# A minibinder on the helices and strands of a phage XkdN-like protein

The binder covers a mixed surface on its target, a phage XkdN-like protein from Bacillota. Charged and hydrophobic side chains line a helical face, and beside it a pair of strands runs out to a loop. The 64-residue binder lays two helices across this surface.

Target sequence: MAEIEREELLANEETMLQDISGVLEAMQTIETYETFTVVRNGKKLFSFRVRGLGEDEVEDCRKKATKMVKDRRVGGLALPQEFDSAKFSSLLIYTATHPEDKAKLWDNKTLWEKAGEDILSGYQLIDKVLKRGEKDAVIELIEKLSGYEETLIDTIKNS

Starting binder: SNELDRISPKGWKALFGVLRLFDEKAEEVKRKVPSKREAEEQVRYIRREARKLAKRMIKQMLNR

The two are predicted to dock like this:
């Protein structure tokens, strides 16, 4: 793969800066946020904004939700042993949440204290606050904002 | 089966991503284990463990 050498990059600095500006301008409409509102028994409880996720973001969440354990039958090689579906879902929601709403809700230390003393991250608060059906609904919205062409089935067909 | 139609795109992405981790480990065994016979036995074991985990993940996604 052709890569720009440091000297070549420096020699073309003005052109590179114009090219970078053009790419950034083309990307400026990429992030679309939509509001999800938690409603229970007909009562609005709270709302937060979410965006679509890129494939790299989803893969990072998946890896964080997969427990690796060394296995003696393969010479101590670490193998996936468990997948934590609840953690995966909460990591997706946390990653997709608008930074302002993330700060007010998921990373709000007062809420952590009220939810339990073993909350160490914003995604863990999501596990305490949202019901499974609500998490599924949020993730459906996140997937809509990410586009249907990025389903797991489509990903495997293209790999 | 019609039950598998209930697995969401998120669920399929998680499942096939985990299976890819097993494939990476199987390839590592092929590179590192000099005995072809021993490597094949270890790869068969890895794939058996992959199927076990996949079954558990599918049950989890279907609430079983």
């Amino acid at each position: 793969m052709a890569e720009i050498e440091r000297e070549e990059l420096l020699a073309n600095e003005e052109t590179m800066l114009q090219d970078i500006s053009g790419v950034l301008e083309a990307m400026q409409t990429i992030e679309t946020y939509e509001t999800f509102t938690v409603v229970r028994n007909g009562k609005k409880l709270f709302s937060f904004r979410v965006r679509g996720l890129g494939e790299d973001e989803v893969e990072d969440c998946r890896k964080k939700a997969t427990k690796m354990v060394k296995d003696r039958r393969v010479g101590g090689l670490a193998l996936p042993q468990e997948f934590d579906s609840a953690k995966f879902s909460s990591l997706l929601i946390y990653t997709a949440t608008h930074p302002e709403d993330k700060a007010k809700l998921w990373d709000n230390k007062t809420l952590w204290e009220k939810a339990g003393e073993d909350i160490l991250s914003g995604y863990q608060l999501i596990d305490k606050v949202l019901k499974r059906g609500e998490k599924d609904a949020v993730i459906e919205l996140i997937e809509k904002l990410s586009g249907y062409e990025e389903t797991l089935i489509d990903t495997i067909k293209n790999s | 089966s019609n039950e598998l139609d209930r697995i969401s795109p998120k669920g399929w992405k998680a499942l096939f991503g985990v299976l890819r981790l097993f494939d990476e480990k199987a390839e590592e065994v092929k590179r590192k284990v000099p005995s072809k016979r021993e490597a094949e036995e270890q790869v068969r074991y890895i794939r058996r463990e992959a199927r076990k985990l996949a079954k558990r993940m599918i049950k989890q996604m279907l609430n079983r």

All structures and effects on binding here are computed, and none is measured. Mutations are always in the binder, and each variant is built on and compared with the reference, the best design up to that point.

## Along the second helix

Is the R37→K variant predicted to bind more tightly than the starting design? Yes, much more tightly. Neither side chain at this helix 2 position holds a steady contact, so the effect seems indirect. Elsewhere, binder P9 and V18 gain packing on target E143 and P80, and binder K25 gains a hydrogen bond to the backbone of target A78. This variant becomes the reference.

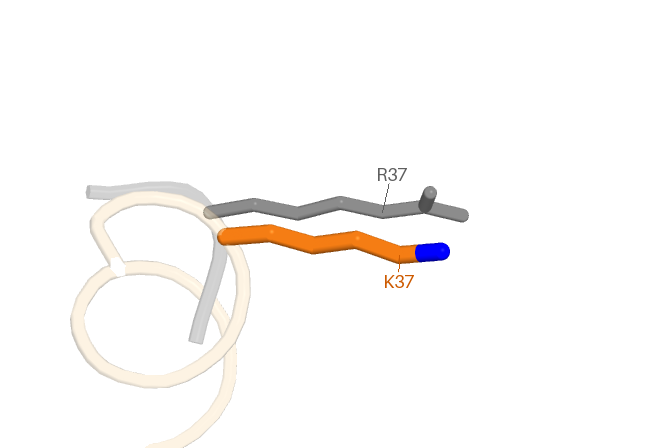
R37→K has no target residue close enough to draw; in the close-ups, old side chains are gray, new ones orange and target residues blue. Dashes in these pictures mark polar contacts in a single prediction; the text follows the consensus of the predictions, so the two can differ.

Is L53→F/R56→K, both in helix 2, expected to bind worse than the reference? Yes, worse. Phenylalanine keeps leucine's packing on target P80, Q81 and E82 and adds F83. Lysine keeps the hydrogen bond to the target Q81 backbone but loses the salt bridge to E82, while binder Q60 loses its bond to the target S85 backbone. Either mutation could be responsible, and neither is kept.

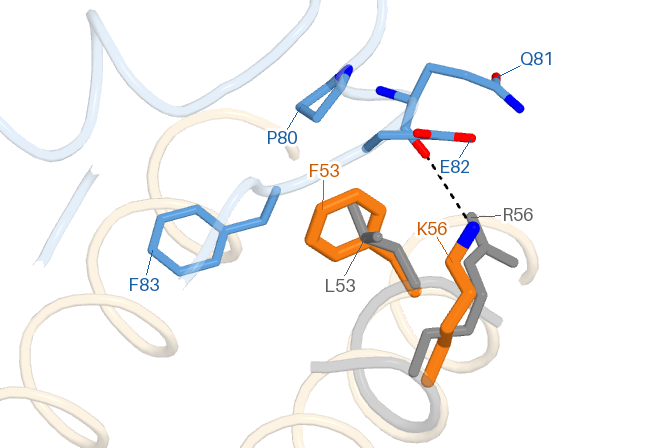
L53→F/R56→K beside target P80, Q81, E82 and F83.

## The helical face and target F83

What is the predicted verdict on K13→Q in helix 1? Much weaker binding. Lysine forms a salt bridge with target E55 and packs on Y148, whereas neutral glutamine only grazes V58 and R62. Binder P9 and K10 also lose contacts with target E143, suggesting that the start of the helix loosens. K13 stays.

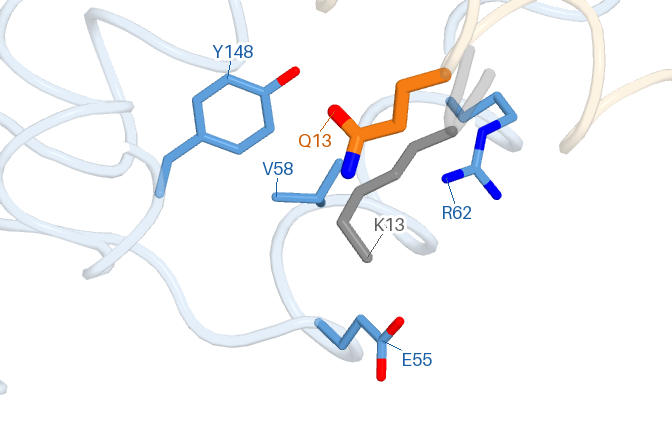
K13→Q with target E55, V58, R62 and Y148.

How does G11→D, early in helix 1, compare with the reference? It probably underperforms by a wide margin, and the complex cannot be placed with confidence. Glycine makes no steady contact but lies near target F88, where a charged side chain may be hard to accommodate. G11 stays.

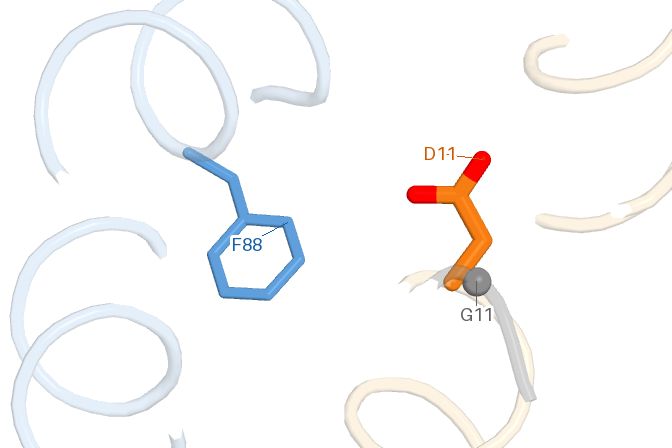
G11→D laid onto the reference pose, near target F88.

Does M57→E in helix 2 improve or worsen predicted binding? It worsens it. Glutamate still packs on target F83 and adds a hydrogen bond to S85, but binder P9 and K10 lose contacts with target E143, and K10 with L92. Nonpolar methionine is probably the better neighbor for an aromatic ring, and it is retained.

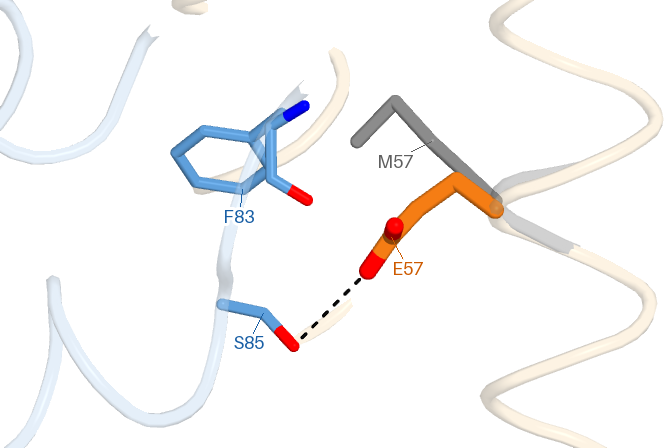
M57→E with target F83 and S85, the old binder laid onto the new pose.

Is the G17→D variant expected to bind more tightly? No, far less tightly, with no reliable pose. This helix 1 glycine just brushes target R62. Aspartate might seem a natural partner for arginine, but there may be little room, and acidic target E59 is nearby. G17 stays.

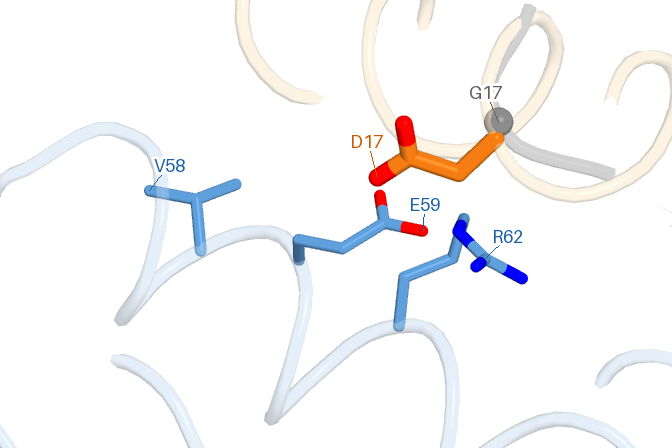
G17→D laid onto the reference pose, with target V58, E59 and R62.

Is S8→R/A14→G predicted to bind worse? Yes, much worse. Serine, in the loop before helix 1, lightly touches target E143, and alanine, within the helix, packs on target F83 and F88. Neither replacement holds a contact, the pose shifts, and binder K13 loses its salt bridge. Removing alanine's methyl group could cost both packing and helix stability, though the arginine may also contribute. Both are discarded.

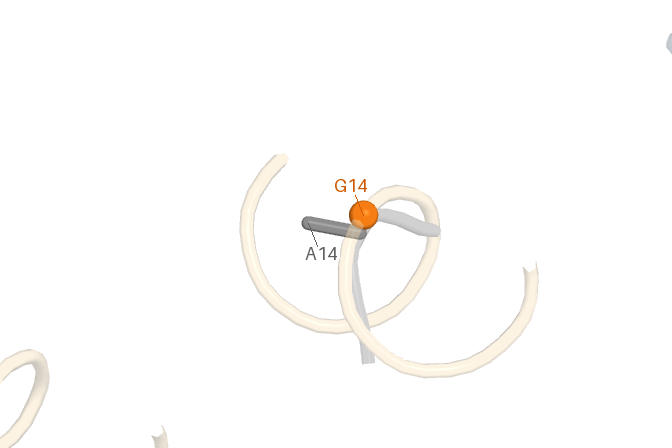
A14→G, the old binder laid onto the new pose, with no target residue close enough to draw.

## The strands and their loop

What is the verdict on K13→A/Y45→R, one mutation in each helix? No real change in predicted binding. Alanine gives up the salt bridge to target E55. Arginine replaces tyrosine's hydrogen bond to target D71 with a salt bridge and still packs on R73 and V74, despite sharing R73's charge. A gain may offset a loss, or both may be neutral. Either way, the E55 bridge is not indispensable, so its loss may not fully explain the glutamine result. The reference stands.

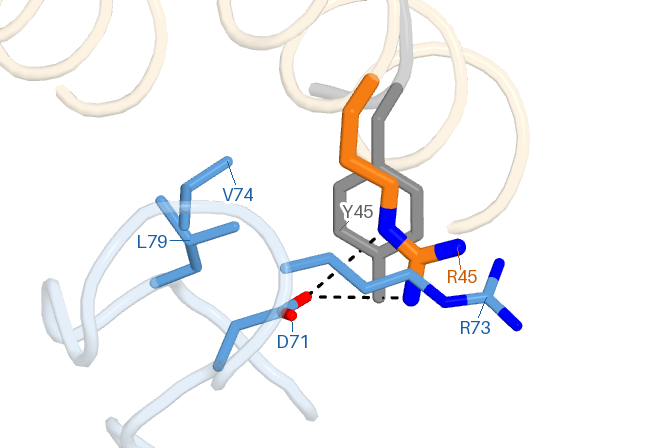
Y45→R with target D71, R73, V74 and L79.

How does F22→I in helix 1 measure up? It probably falls far short of the reference, and its placement is uncertain. Phenylalanine packs on target P80. Isoleucine is hydrophobic too, but its shorter, branched shape may not replace a flat ring against proline. F22 stays.

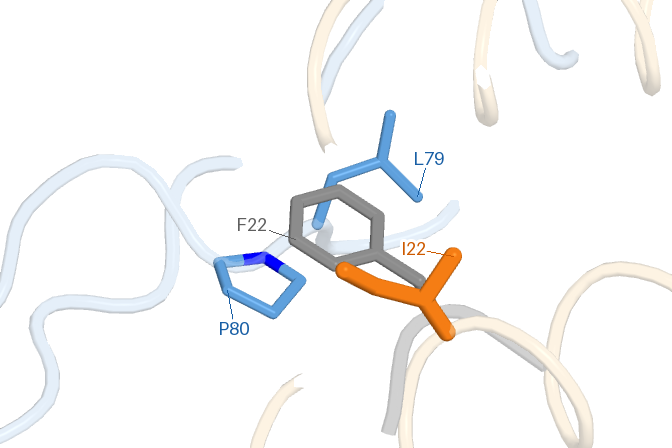
F22→I laid onto the reference pose, with target L79 and P80.

Does L21→K/R56→E improve or worsen predicted binding? It improves it. In helix 1, leucine packs on target R62 and P80, while lysine packs on M68 and P80, presumably through its hydrocarbon stem. In helix 2, glutamate abandons arginine's bonds to target Q81 and E82. Elsewhere, binder S8 gains a hydrogen bond to target E143, and binder K10 gains packing on target L53 and V58. The credit cannot be divided from this variant alone, and both mutations enter the reference.

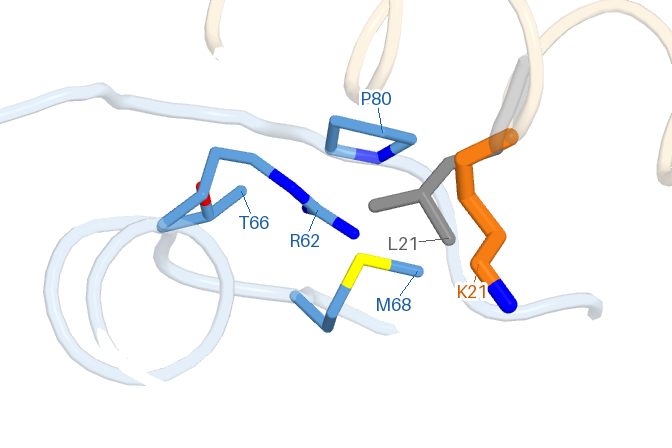
L21→K with target R62, T66, M68 and P80.

Is the reversal E56→R predicted to bind more tightly than this new reference? No, far less tightly, and no dependable pose emerges. With K21 present, glutamate is thus strongly preferred, although it makes no steady target contact. The contacts do not explain this; charge balance within the binder is one possibility. E56 stays.

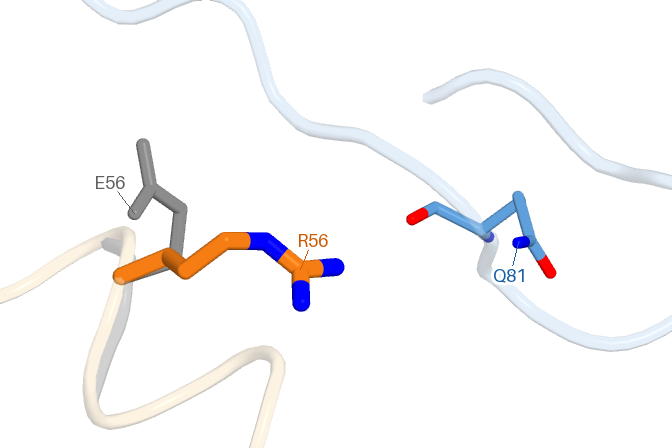
E56→R laid onto the reference pose, near target Q81.

## Helix 2, its partners and the binder's tail

Is Q42→M/N63→D expected to bind worse? Yes, much worse. Methionine in helix 2 packs on target V74 as glutamine does, and aspartate in the tail grazes target R132 as asparagine does. These contacts explain little, but farther away binder P9 loses target E143 and binder K10 loses target L53 and L92. Neither mutation is kept.

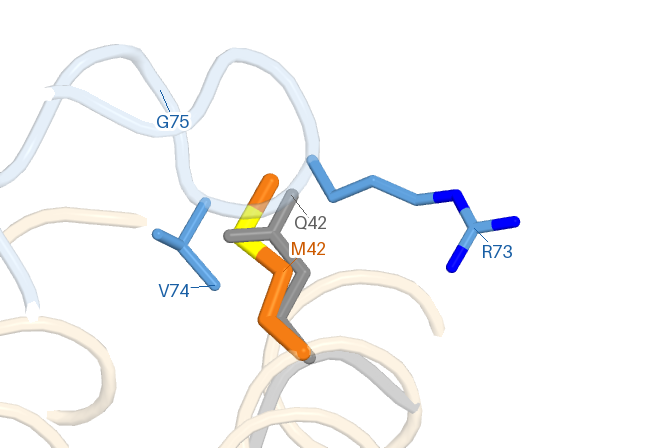
Q42→M with target R73, V74 and G75.

What is the predicted verdict on P9→S/Q60→Y? Much weaker binding. Proline, at the start of helix 1, packs on target E143 and Y148, which serine hardly reaches. Late in helix 2, tyrosine keeps the packing on target S85 and gains a backbone hydrogen bond to R132, but loses glutamine's bonds to the F83 and S85 backbone. Binder M61 also leaves target F83. Either change could be costly, and both are dropped.

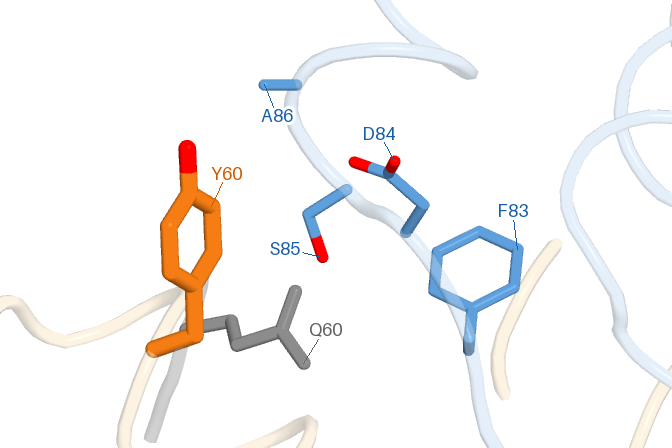
Q60→Y with target F83, D84, S85 and A86.

How does Y45→H in helix 2 compare with the reference? It probably does far worse, with no trustworthy pose. Tyrosine hydrogen-bonds to target D71 and packs on D71, R73 and V74. Histidine can donate a hydrogen bond but may be too short to do so here. Y45 stays.

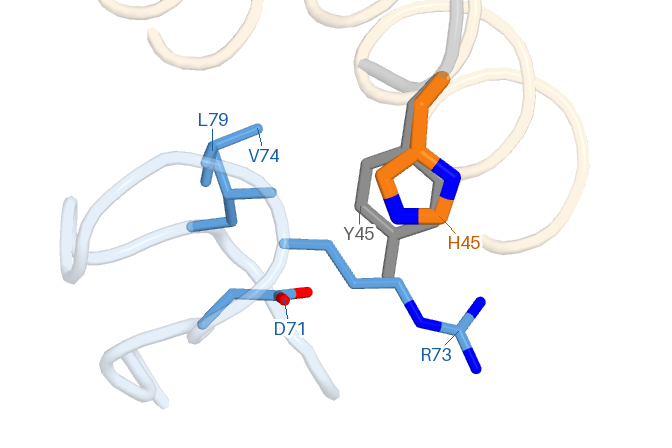
Y45→H laid onto the reference pose, with target D71, R73, V74 and L79.

Does E28→K/R64→A improve or worsen predicted binding? It worsens it greatly, leaving the complex poorly defined. Glutamate in helix 1 packs on target L77, and the terminal arginine has no steady contact. The charge reversal could disturb the binder's own helices, but the two effects cannot be separated. Neither is carried forward.

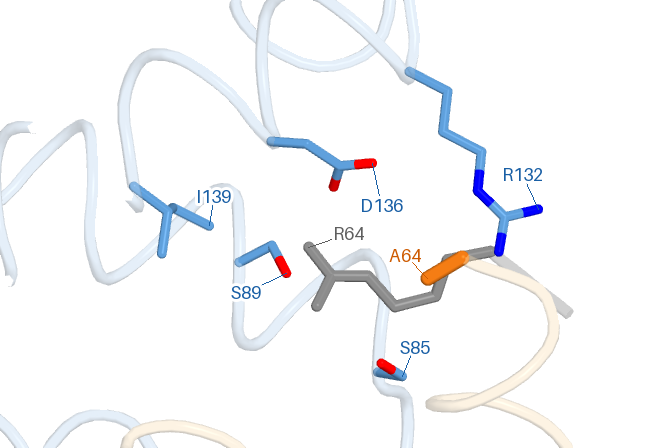
R64→A laid onto the reference pose, with target S85, S89, R132, D136 and I139.

Is the Y45→F variant expected to bind more tightly? No, far less tightly, again without a credible pose. Phenylalanine removes only the hydroxyl that bonds to target D71. Together with the histidine and arginine variants, this suggests that the position needs a long side chain with a hydrogen-bond donor at its tip. Y45 stays.

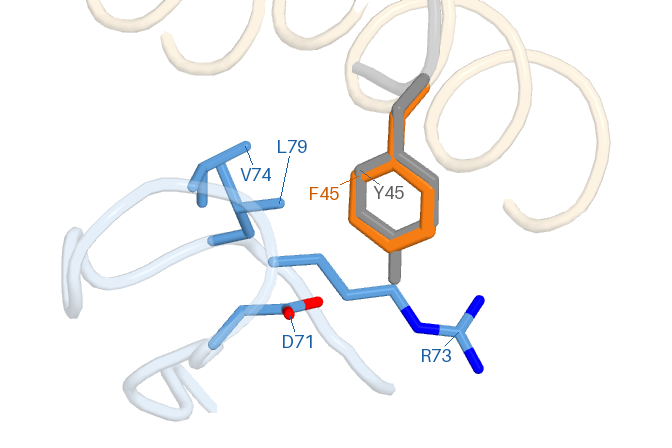
Y45→F laid onto the reference pose, with target D71, R73, V74 and L79.

Is L53→N in helix 2 predicted to bind worse? Yes, much worse. Leucine packs on target P80, Q81 and E82, while polar asparagine holds no contact. The pose shifts, separating binder R20 from target E59 and binder I46 from target L79. Leucine appears to help seat the helix on this strand, and it stays.

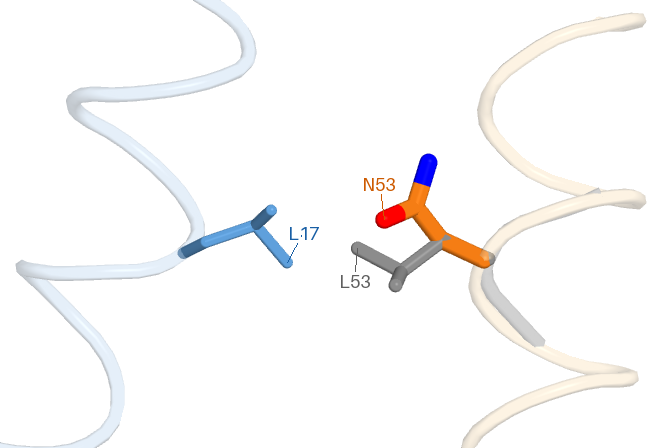
L53→N with target L17, the old binder laid onto the new pose.

What is the predicted verdict on L53→F by itself? Much weaker binding. The ring keeps leucine's contacts and reaches target F83, but binder M61 loses its own packing there. Extra bulk may displace the end of helix 2, which would also fit the earlier paired variant. The binder keeps L53.

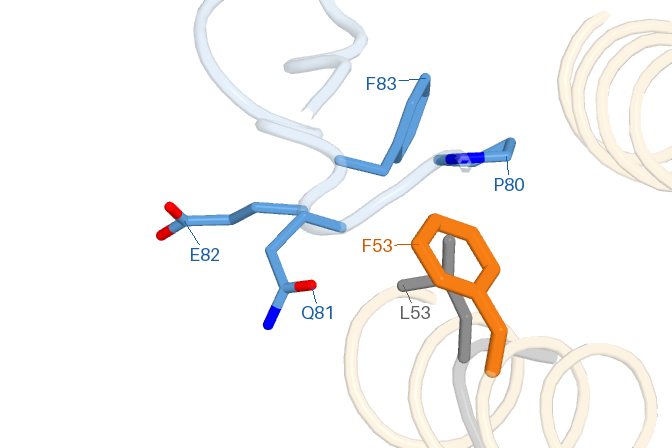
L53→F with target P80, Q81, E82 and F83.

## The whole interface

The best design carries L21→K/R37→K/R56→E. It has a confidently modelled interface and is predicted to bind far better than the starting design.

Final binder: SNELDRISPKGWKALFGVLRKFDEKAEEVKRKVPSKKEAEEQVRYIRREARKLAKEMIKQMLNR

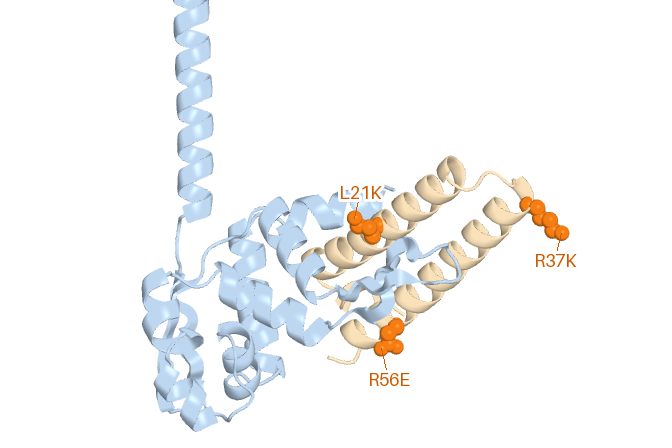
The final complex, with the target pale blue, the binder pale orange and the side chains that differ from the start as orange spheres.

On the target's helical face, the predictions favor a close approach by helix 1. Binder S8, P9 and K10 gather around target E143, binder K13 and R20 pair with target E55 and E59, and binder A14 rests on target F83 and F88. Binder positions 11 and 17 favor glycine over aspartate, and position 13 favors lysine over glutamine.

Along the strands, they favor well-fitted packing: an aromatic ring at binder 22 against target P80, leucine at binder 53, and methionine at binder 57 against target F83, with binder Q60 bonding to the nearby backbone. Binder 45 needs a long donor for target D71, preferably tyrosine, although arginine is tolerated alongside K13→A. Lysine at binder 37 is favored despite making no steady contact, as is glutamate at 56 when paired with K21.

The predictions argue against a polar or bulkier replacement at binder 53, an acid at 57, isoleucine at 22, and histidine or phenylalanine at 45. An added local contact is not enough when packing elsewhere on the interface is lost.